Researcher: The target is a DUF4283 domain-containing protein from Buddleja alternifolia: MRVLKSNPDFDPKDESPILPIWIKVLGLKPYWFHRQFLFHVASLIGKPLKLDEATTEIANPVMARICVEINILERLQQEIPVQVGDKICTLKIQYEGIS

The starting binder is a nanobody: QVQLVESGGGLVQAGGSLRLSCAVSGRTSSIGLMGWFRQAPGKEREFVAGIRWSGRSSYVADSAKGRFTISRDNAKNSVYLQMDSLKPEDTALYYCAAAPPREFFGVASPRVYDYWGQGTQVTVSS

Here is the predicted structure of the unmutated complex.
């Protein structure tokens, strides 16, 4: 009898595209480097999880590093305009591990 | 308590220009930020540009940067969107929106705008 079974069956693995991703936020003014403000900025991108401890310890930081839960299959914002006081500022977003 | 009325939309050929106007009436002390949004059929509402009611600061989204200019006429309680070098992709219903004075918020998020106009259609033919 010549009937052969096909190759081994694989259960498909469903992997969620919602992942914790570290982001770098640039364009911040030095006095905005506190947790409430940084988490609010991160919430415009995804679900904020935690702040890189080094970010809050730097006396004159130029960027903040924040872990955010993000759906990587959706459009990833490269800039976000935010109103701070009487100005509209542009924040640049870099996603670690994603080109 | 705030009413927004857009005008200036229409049909224009690619490469052409239009100037949209947003007339603001009512309690303007309730306004801190004005925005222009657009919605193409089957798409979500997209931020185009924003300007502080004071006129001191503005932002134009990347999709329109270099082509669109937002401005405010202090005397007329009006906000304008000058649209140059129009493309078929700019075809959409354009909305003017207003947000109250606040210390901080994401300018491009429709959720932060309390007042909306009815929209004016812009159609760019190829």
């Amino acid at each position: 009898m010549r009937v052969l079974k096909s190759n081994p069956d694989f259960d498909p693995k469903d992997e969620s595209p919602i992942l914790p991703i570290w982001i770098k936020v640039l364009g911040l003014k030095p006095y905005w480097f506190h947790r409430q403000f940084l988490f609010h900025v991160a919430s415009l991108i995804g679900k904020p999880l935690k702040l890189d401890e080094a970010t809050t310890e730097i006396a004159n930081p130029v960027m903040a590093r924040i872990c955010v839960e993000i759906n990587i299959l959706e459009r990833l914002q490269q800039e976000i305009p935010v109103q701070v006081g009487d100005k509209i500022c542009t924040l640049k977003i870099q996603y670690e591990g994603i080109s | 308590q705030v009413q927004l009325v857009e005008s200036g939309g229409g049909l224009v050929q690619a490469g052409g220009s239009l100037r949209l106007s947003c007339a603001v009436s009512g309690r303007t002390s309730s306004i801190g930020l004005m925005g222009w949004f657009r919605q193409a059929p089957g798409k979500e509402r997209e931020f185009v540009a924003g300007i502080r009611w004071s006129g001191r600061s503005s932002y134009v989204a990347d999709s329109a940067k270099g082509r669109f200019t937002i401005s405010r006429d202090n005397a007329k309680n009006s906000v304008y969107l000058q649209m140059d070098s129009l493309k078929p992709e700019d075809t959409a219903l354009y909305y003017c929106a207003a947000a109250p004075p606040r210390e901080f918020f994401g300018v491009a998020s429709p959720r932060v705008y309390d007042y909306w106009g009815q929209g004016t259609q812009v159609t760019v033919s190829s």

Where do they meet?

Modeller: Numbering runs sequentially along each chain, without an antibody scheme. The binder's CDR3 pairs backbone to backbone with the target strand around Pro81 and Gln83, and reaches helical Phe37 and His40. CDR2 lies against target Asp86, Lys87 and Ile88. Every structure and outcome here is computed, not measured in a lab.

Researcher: Is the binder mutation V107S bad news for binding?

Modeller: Yes, predicted binding is weaker, so Val107 stays. It hydrogen-bonds to the backbone of target Pro81 and nestles against Pro81, Val82, Gln83 and Ile88. With serine, no reliable pose emerges, probably because nonpolar packing supports the backbone pairing.

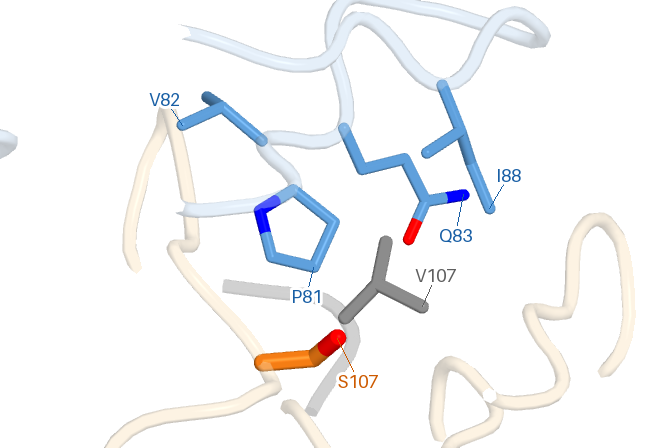
V107S beside target Pro81, Val82, Gln83 and Ile88, with the old side chain gray, the new orange and target residues blue. Here and below, any dashes link polar atoms that lie close in one sampled model; the text follows the consensus of the predictions, so the two can differ.

Researcher: Does I51Y+R102S make the binder stick better?

Modeller: No, it is predicted to bind worse and is dropped. Binder Ile51 in CDR2 only grazes target Ile88, while binder Arg102 in CDR3 hydrogen-bonds through its backbone to target Gln83. The variant's placement is uncertain, and neither mutation can be blamed separately.

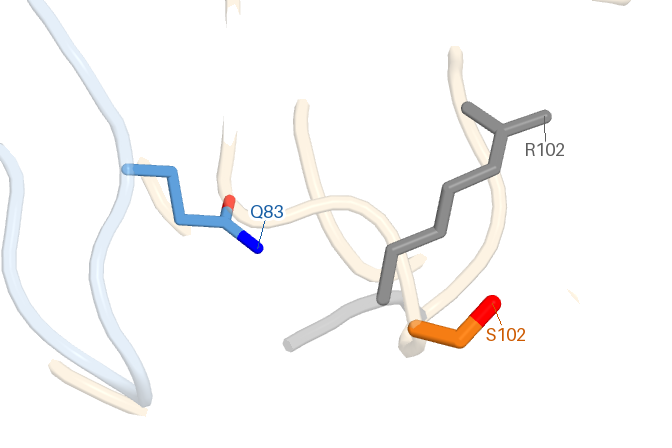
R102S near target Gln83, overlaid on the earlier pose.

Researcher: Is G106I an upgrade over the running best?

Modeller: Yes, a predicted upgrade, and it carries forward. Gly106 in CDR3 hardly reaches the target, whereas isoleucine rests against the target helix at Phe37, His40 and Val41, plausibly filling a hydrophobic gap. Binder Phe47 also gains contact with target Pro81, binder Ser109 hydrogen-bonds to target His40, and binder Phe104 trades target His40 for Trp32.

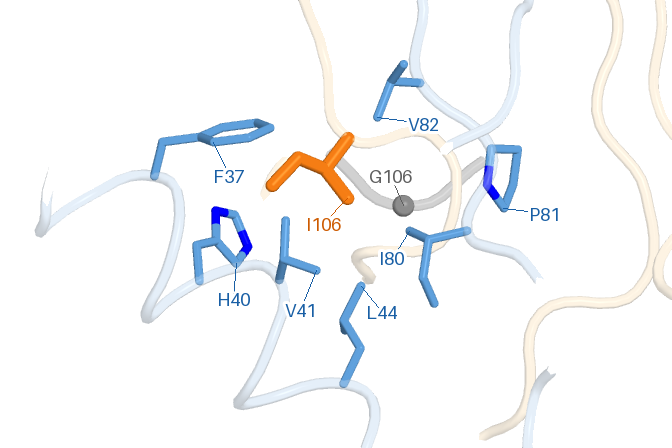
G106I with target Phe37, His40, Val41 and Leu44.

Researcher: Does A108K raise, lower or preserve binding?

Modeller: It lowers predicted binding sharply. Ala108 in CDR3 sits against target Pro81, and lysine leaves no dependable pose. There may be too little room for a long, charged side chain.

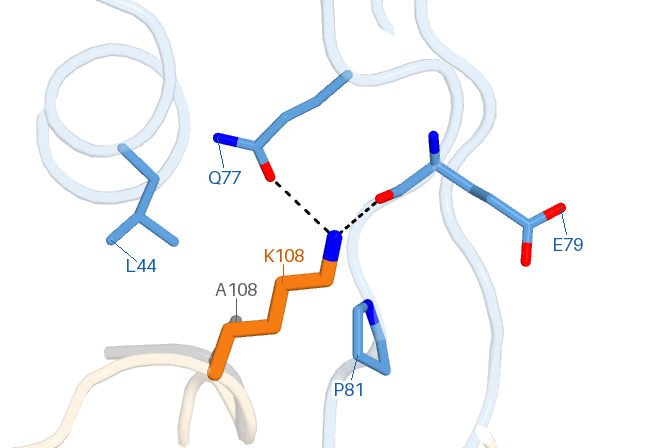
A108K with target Leu44, Gln77, Glu79 and Pro81.

Researcher: Does A108I make the binder stickier?

Modeller: No, far less sticky in the prediction. Isoleucine is nonpolar, like the alanine touching target Pro81, yet it too gives no settled complex. Together, these variants suggest a size limit, and binder Ala108 stays.

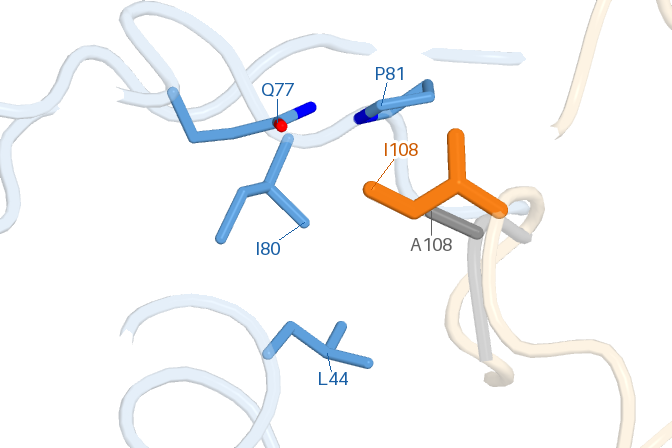
A108I with target Leu44, Gln77, Ile80 and Pro81.

Researcher: Is I106Q bad news?

Modeller: Yes, modelled binding falls. Binder Ile106 covers target Phe37, His40 and Val41, while the glutamine variant cannot be placed reliably. A polar amide probably suits that largely hydrophobic patch poorly.

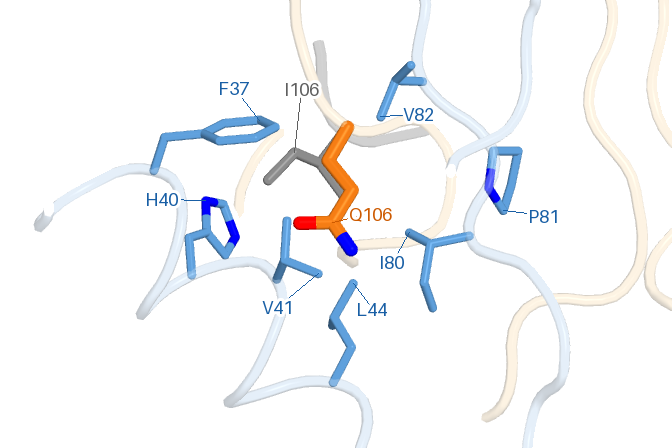
I106Q near target Phe37, His40 and Val41, overlaid on the earlier pose.

Researcher: Does Y59D help the binder stick?

Modeller: No, it makes predicted binding far worse. Tyr59 in CDR2 hydrogen-bonds to target Glu79 and lies across Glu79, Pro81, Ile88 and Thr90. Aspartate yields no convincing pose, perhaps because it removes the ring and brings negative charge toward that glutamate.

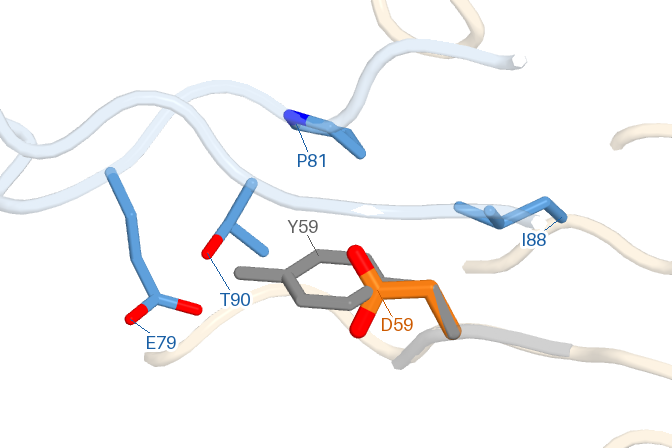
Y59D near target Glu79, Pro81, Ile88 and Thr90, overlaid on the earlier pose.

Researcher: Is E103R+I106W an upgrade?

Modeller: No, a large predicted downgrade, with no trustworthy pose. In the running best, Glu103 in CDR3 pairs its backbone with target Gly85, and binder Ile106 meets the target helix. Tryptophan may be too bulky there, but the charge reversal could also contribute.

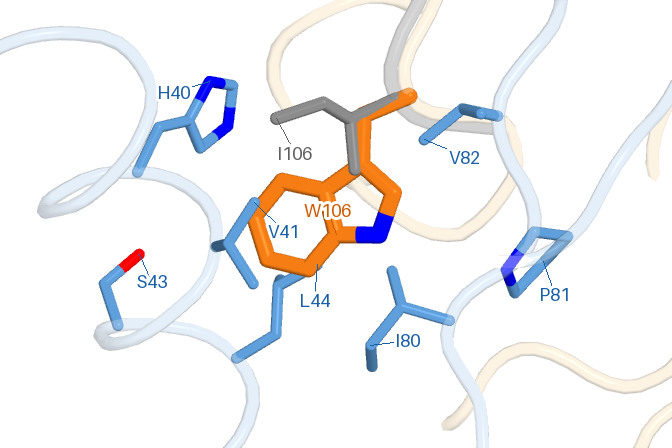
I106W near target His40, Val41 and Leu44, overlaid on the earlier pose.

Researcher: Does G50D raise, lower or preserve binding?

Modeller: It greatly lowers computed binding. Gly50 in CDR2 just brushes target Ile88, and aspartate leaves the binder's position unresolved. Crowding a charge beside that hydrophobic residue is a likely cost.

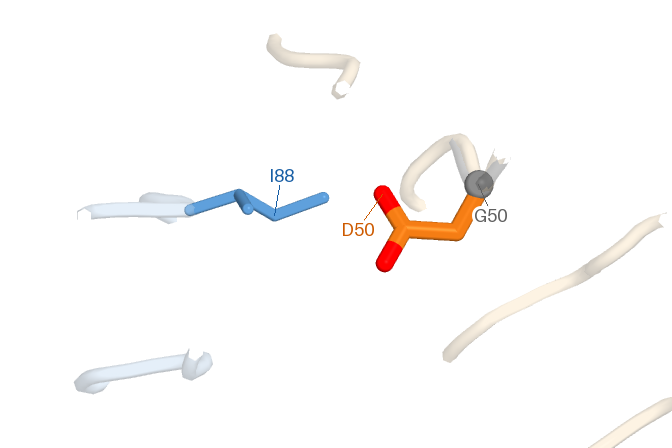
G50D near target Ile88, overlaid on the earlier pose.

Researcher: Does Y59R+R111N make the binder stickier?

Modeller: No, it is expected to be far less sticky. It replaces both binder Tyr59, which hydrogen-bonds to target Glu79, and CDR3's Arg111, which touches and hydrogen-bonds to target His40. No clear pose remains, and the two effects cannot be separated. The running best still carries only G106I.

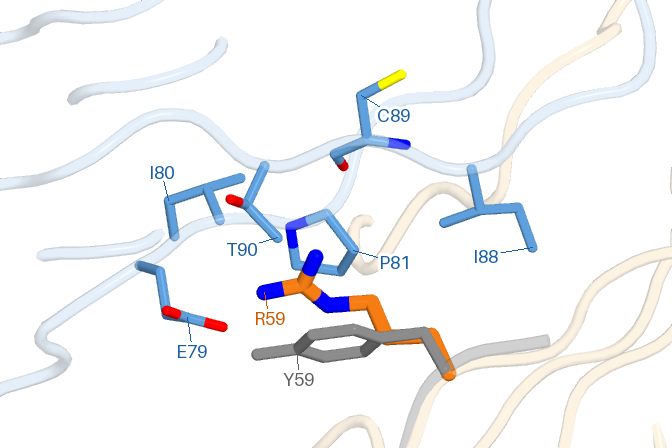
Y59R near target Glu79, Pro81 and Thr90, overlaid on the earlier pose.

Researcher: Is F104Q bad news?

Modeller: No, it is good news for predicted binding, and it is kept. Phe104 in CDR3 leans on target Trp32, Phe37 and Val84. Glutamine instead hydrogen-bonds to target Tyr31 and Trp32 and rests against Tyr31. These aromatic residues offer polar groups as well as rings, which may let an amide fit better than phenylalanine.

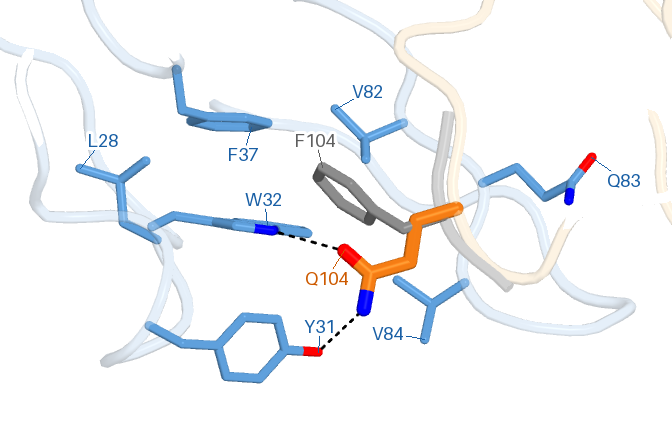
F104Q with target Tyr31, Trp32, Phe37 and Val84.

Researcher: Does F105I make it stick better?

Modeller: Yes, predicted binding improves, making this the running best. Either residue at this CDR3 position touches target Gln83 and pairs with its backbone, so those contacts don't explain the gain. Binder Gln104 does add packing against target Trp32, and beta-branched isoleucine may favor the extended backbone.

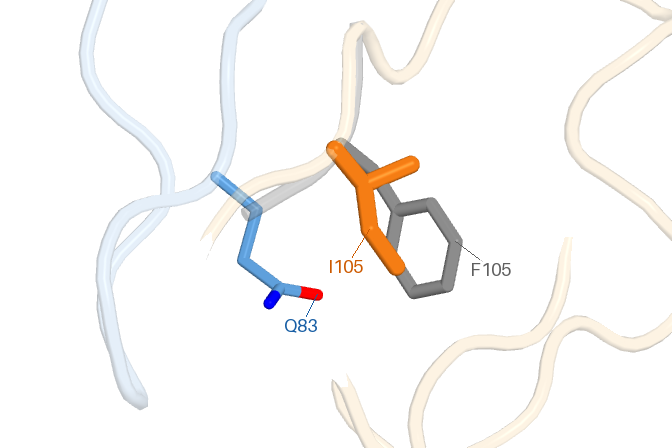
F105I with target Gln83.

Researcher: Is Y59V an upgrade over that?

Modeller: No, a steep predicted downgrade. Binder Tyr59 here hydrogen-bonds to target Glu79 and covers Pro81 and Thr90. Valine, lacking both its reach and its hydroxyl, gives no reliable complex, suggesting that hydrophobicity alone is insufficient.

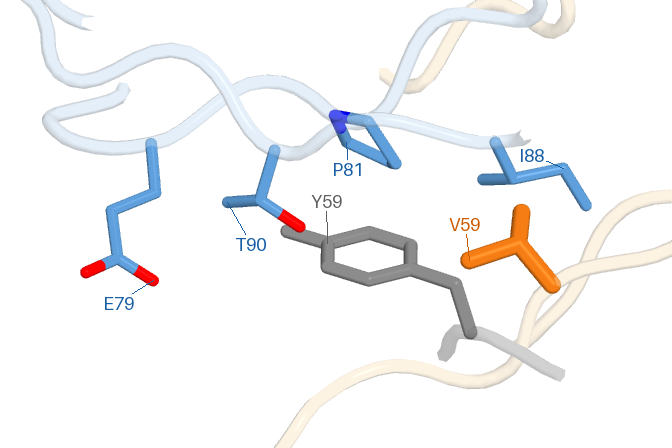
Y59V with target Glu79, Pro81, Ile88 and Thr90.

Researcher: Does Y59R alone raise, lower or preserve binding?

Modeller: It lowers modelled binding severely, and the pose becomes uncertain. Arginine could in principle pair with target Glu79, but apparently cannot replace tyrosine's ring over target Pro81 and Thr90.

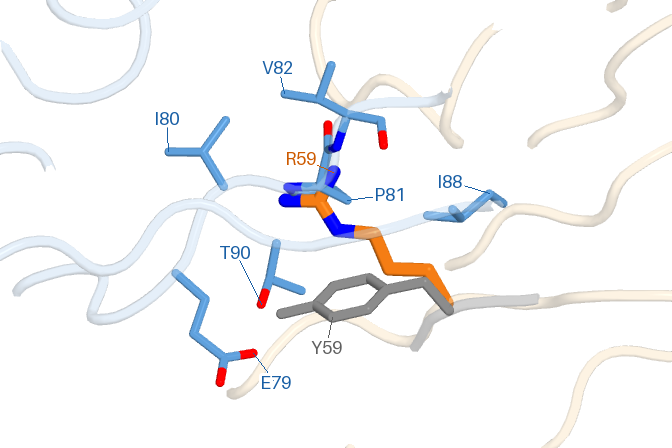
Y59R near target Glu79, Pro81, Ile88 and Thr90, overlaid on the earlier pose.

Researcher: Does I51Y alone make the binder stickier?

Modeller: No, less sticky by prediction, so binder Ile51 stays. Neither side chain contacts the target consistently, so the effect seems indirect, perhaps a shift in CDR2. Binder Arg52 swaps its hydrogen bond to target Gln83 for one to the Gly85 backbone, and binder Ser54 loses its bond to target Asp86.

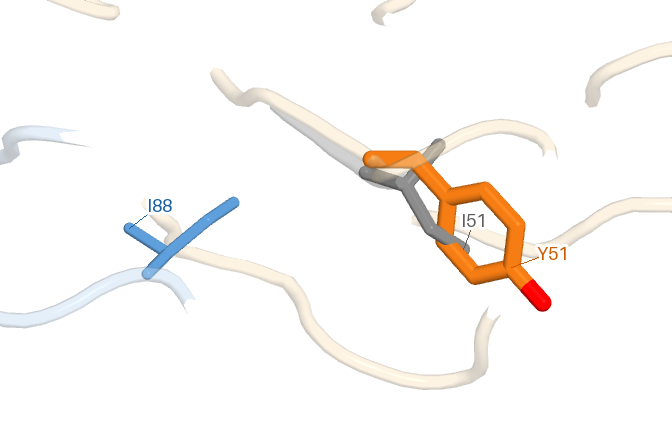
I51Y with target Ile88.

Researcher: Is R52S+Q104V bad news?

Modeller: No, good news: predicted binding improves, and both carry forward. Arg52 in CDR2 has a hydrogen bond to target Gln83, a salt bridge to Asp86 and packing against Ile88, whereas serine only skims them. Binder Val104 gives up glutamine's hydrogen bond to target Trp32 but touches both Trp32 and Phe37.

Elsewhere, CDR1's Gly32 and Leu33 engage target Gln83, and binder Arg56 forms a salt bridge with target Asp86. Binder Phe47, Ser63 and Arg102 lose contacts with target Pro81, Arg75 and Gln83, respectively. The smaller residues may let the loops resettle, but neither mutation earns the credit alone.

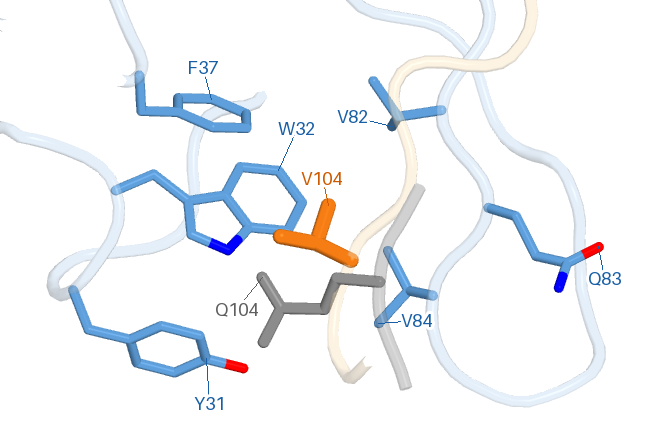
Q104V with target Tyr31, Trp32, Phe37 and Val84.

Researcher: Does Y59R+V104F make the binder stick better?

Modeller: No, predicted binding is far worse, and both are discarded. Binder Arg59 still touches target Pro81 but loses tyrosine's contacts with Glu79 and Thr90. Binder Phe104 meets target Tyr31, Trp32 and Val84, where valine meets Trp32 and Phe37. Y59R is suspect given its earlier result alone, though V104F may contribute.

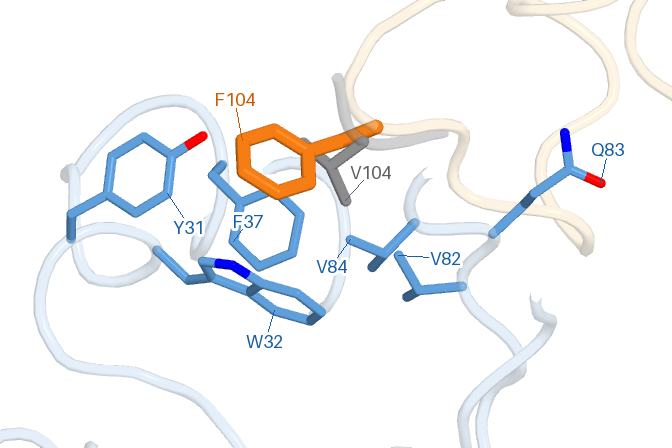
V104F with target Tyr31, Trp32, Phe37 and Val84.

Researcher: Which design is best overall?

Modeller: The one carrying R52S+F104V+F105I+G106I relative to the start. It is predicted to bind far better than the starting design, with a confidently modelled interface: QVQLVESGGGLVQAGGSLRLSCAVSGRTSSIGLMGWFRQAPGKEREFVAGISWSGRSSYVADSAKGRFTISRDNAKNSVYLQMDSLKPEDTALYYCAAAPPREVIIVASPRVYDYWGQGTQVTVSS

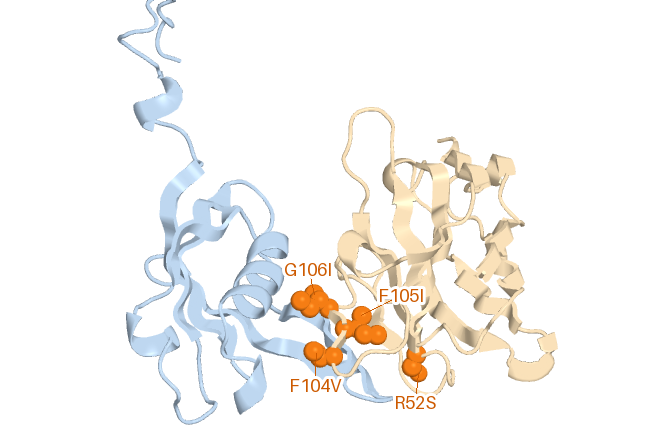
The final complex, with the target pale blue, the binder pale orange and side chains that differ from the start as orange spheres.

Researcher: What does this target want from a binder?

Modeller: The predictions favor a CDR3 with branched, nonpolar side chains. Binder Ile105 and Val107 pair with the target backbone at Gln83 and Pro81, while binder Ile106 covers target Phe37, His40 and Val41. At binder position 104, beside target Trp32, glutamine outperforms phenylalanine, and valine does well together with Ser52.

They also favor keeping binder Tyr59 against target Glu79, Pro81 and Thr90. Polar contacts surround this core: binder Ser54 and Arg56 with target Asp86, binder Lys65 with target Glu79, and binder Ser109 and Arg111 with target His40 and Ser43.

On the binder, the predictions argue against aspartate, valine or arginine at 59, bulky residues at 108, glutamine at 106, serine at 107, aspartate at 50 and tyrosine at 51.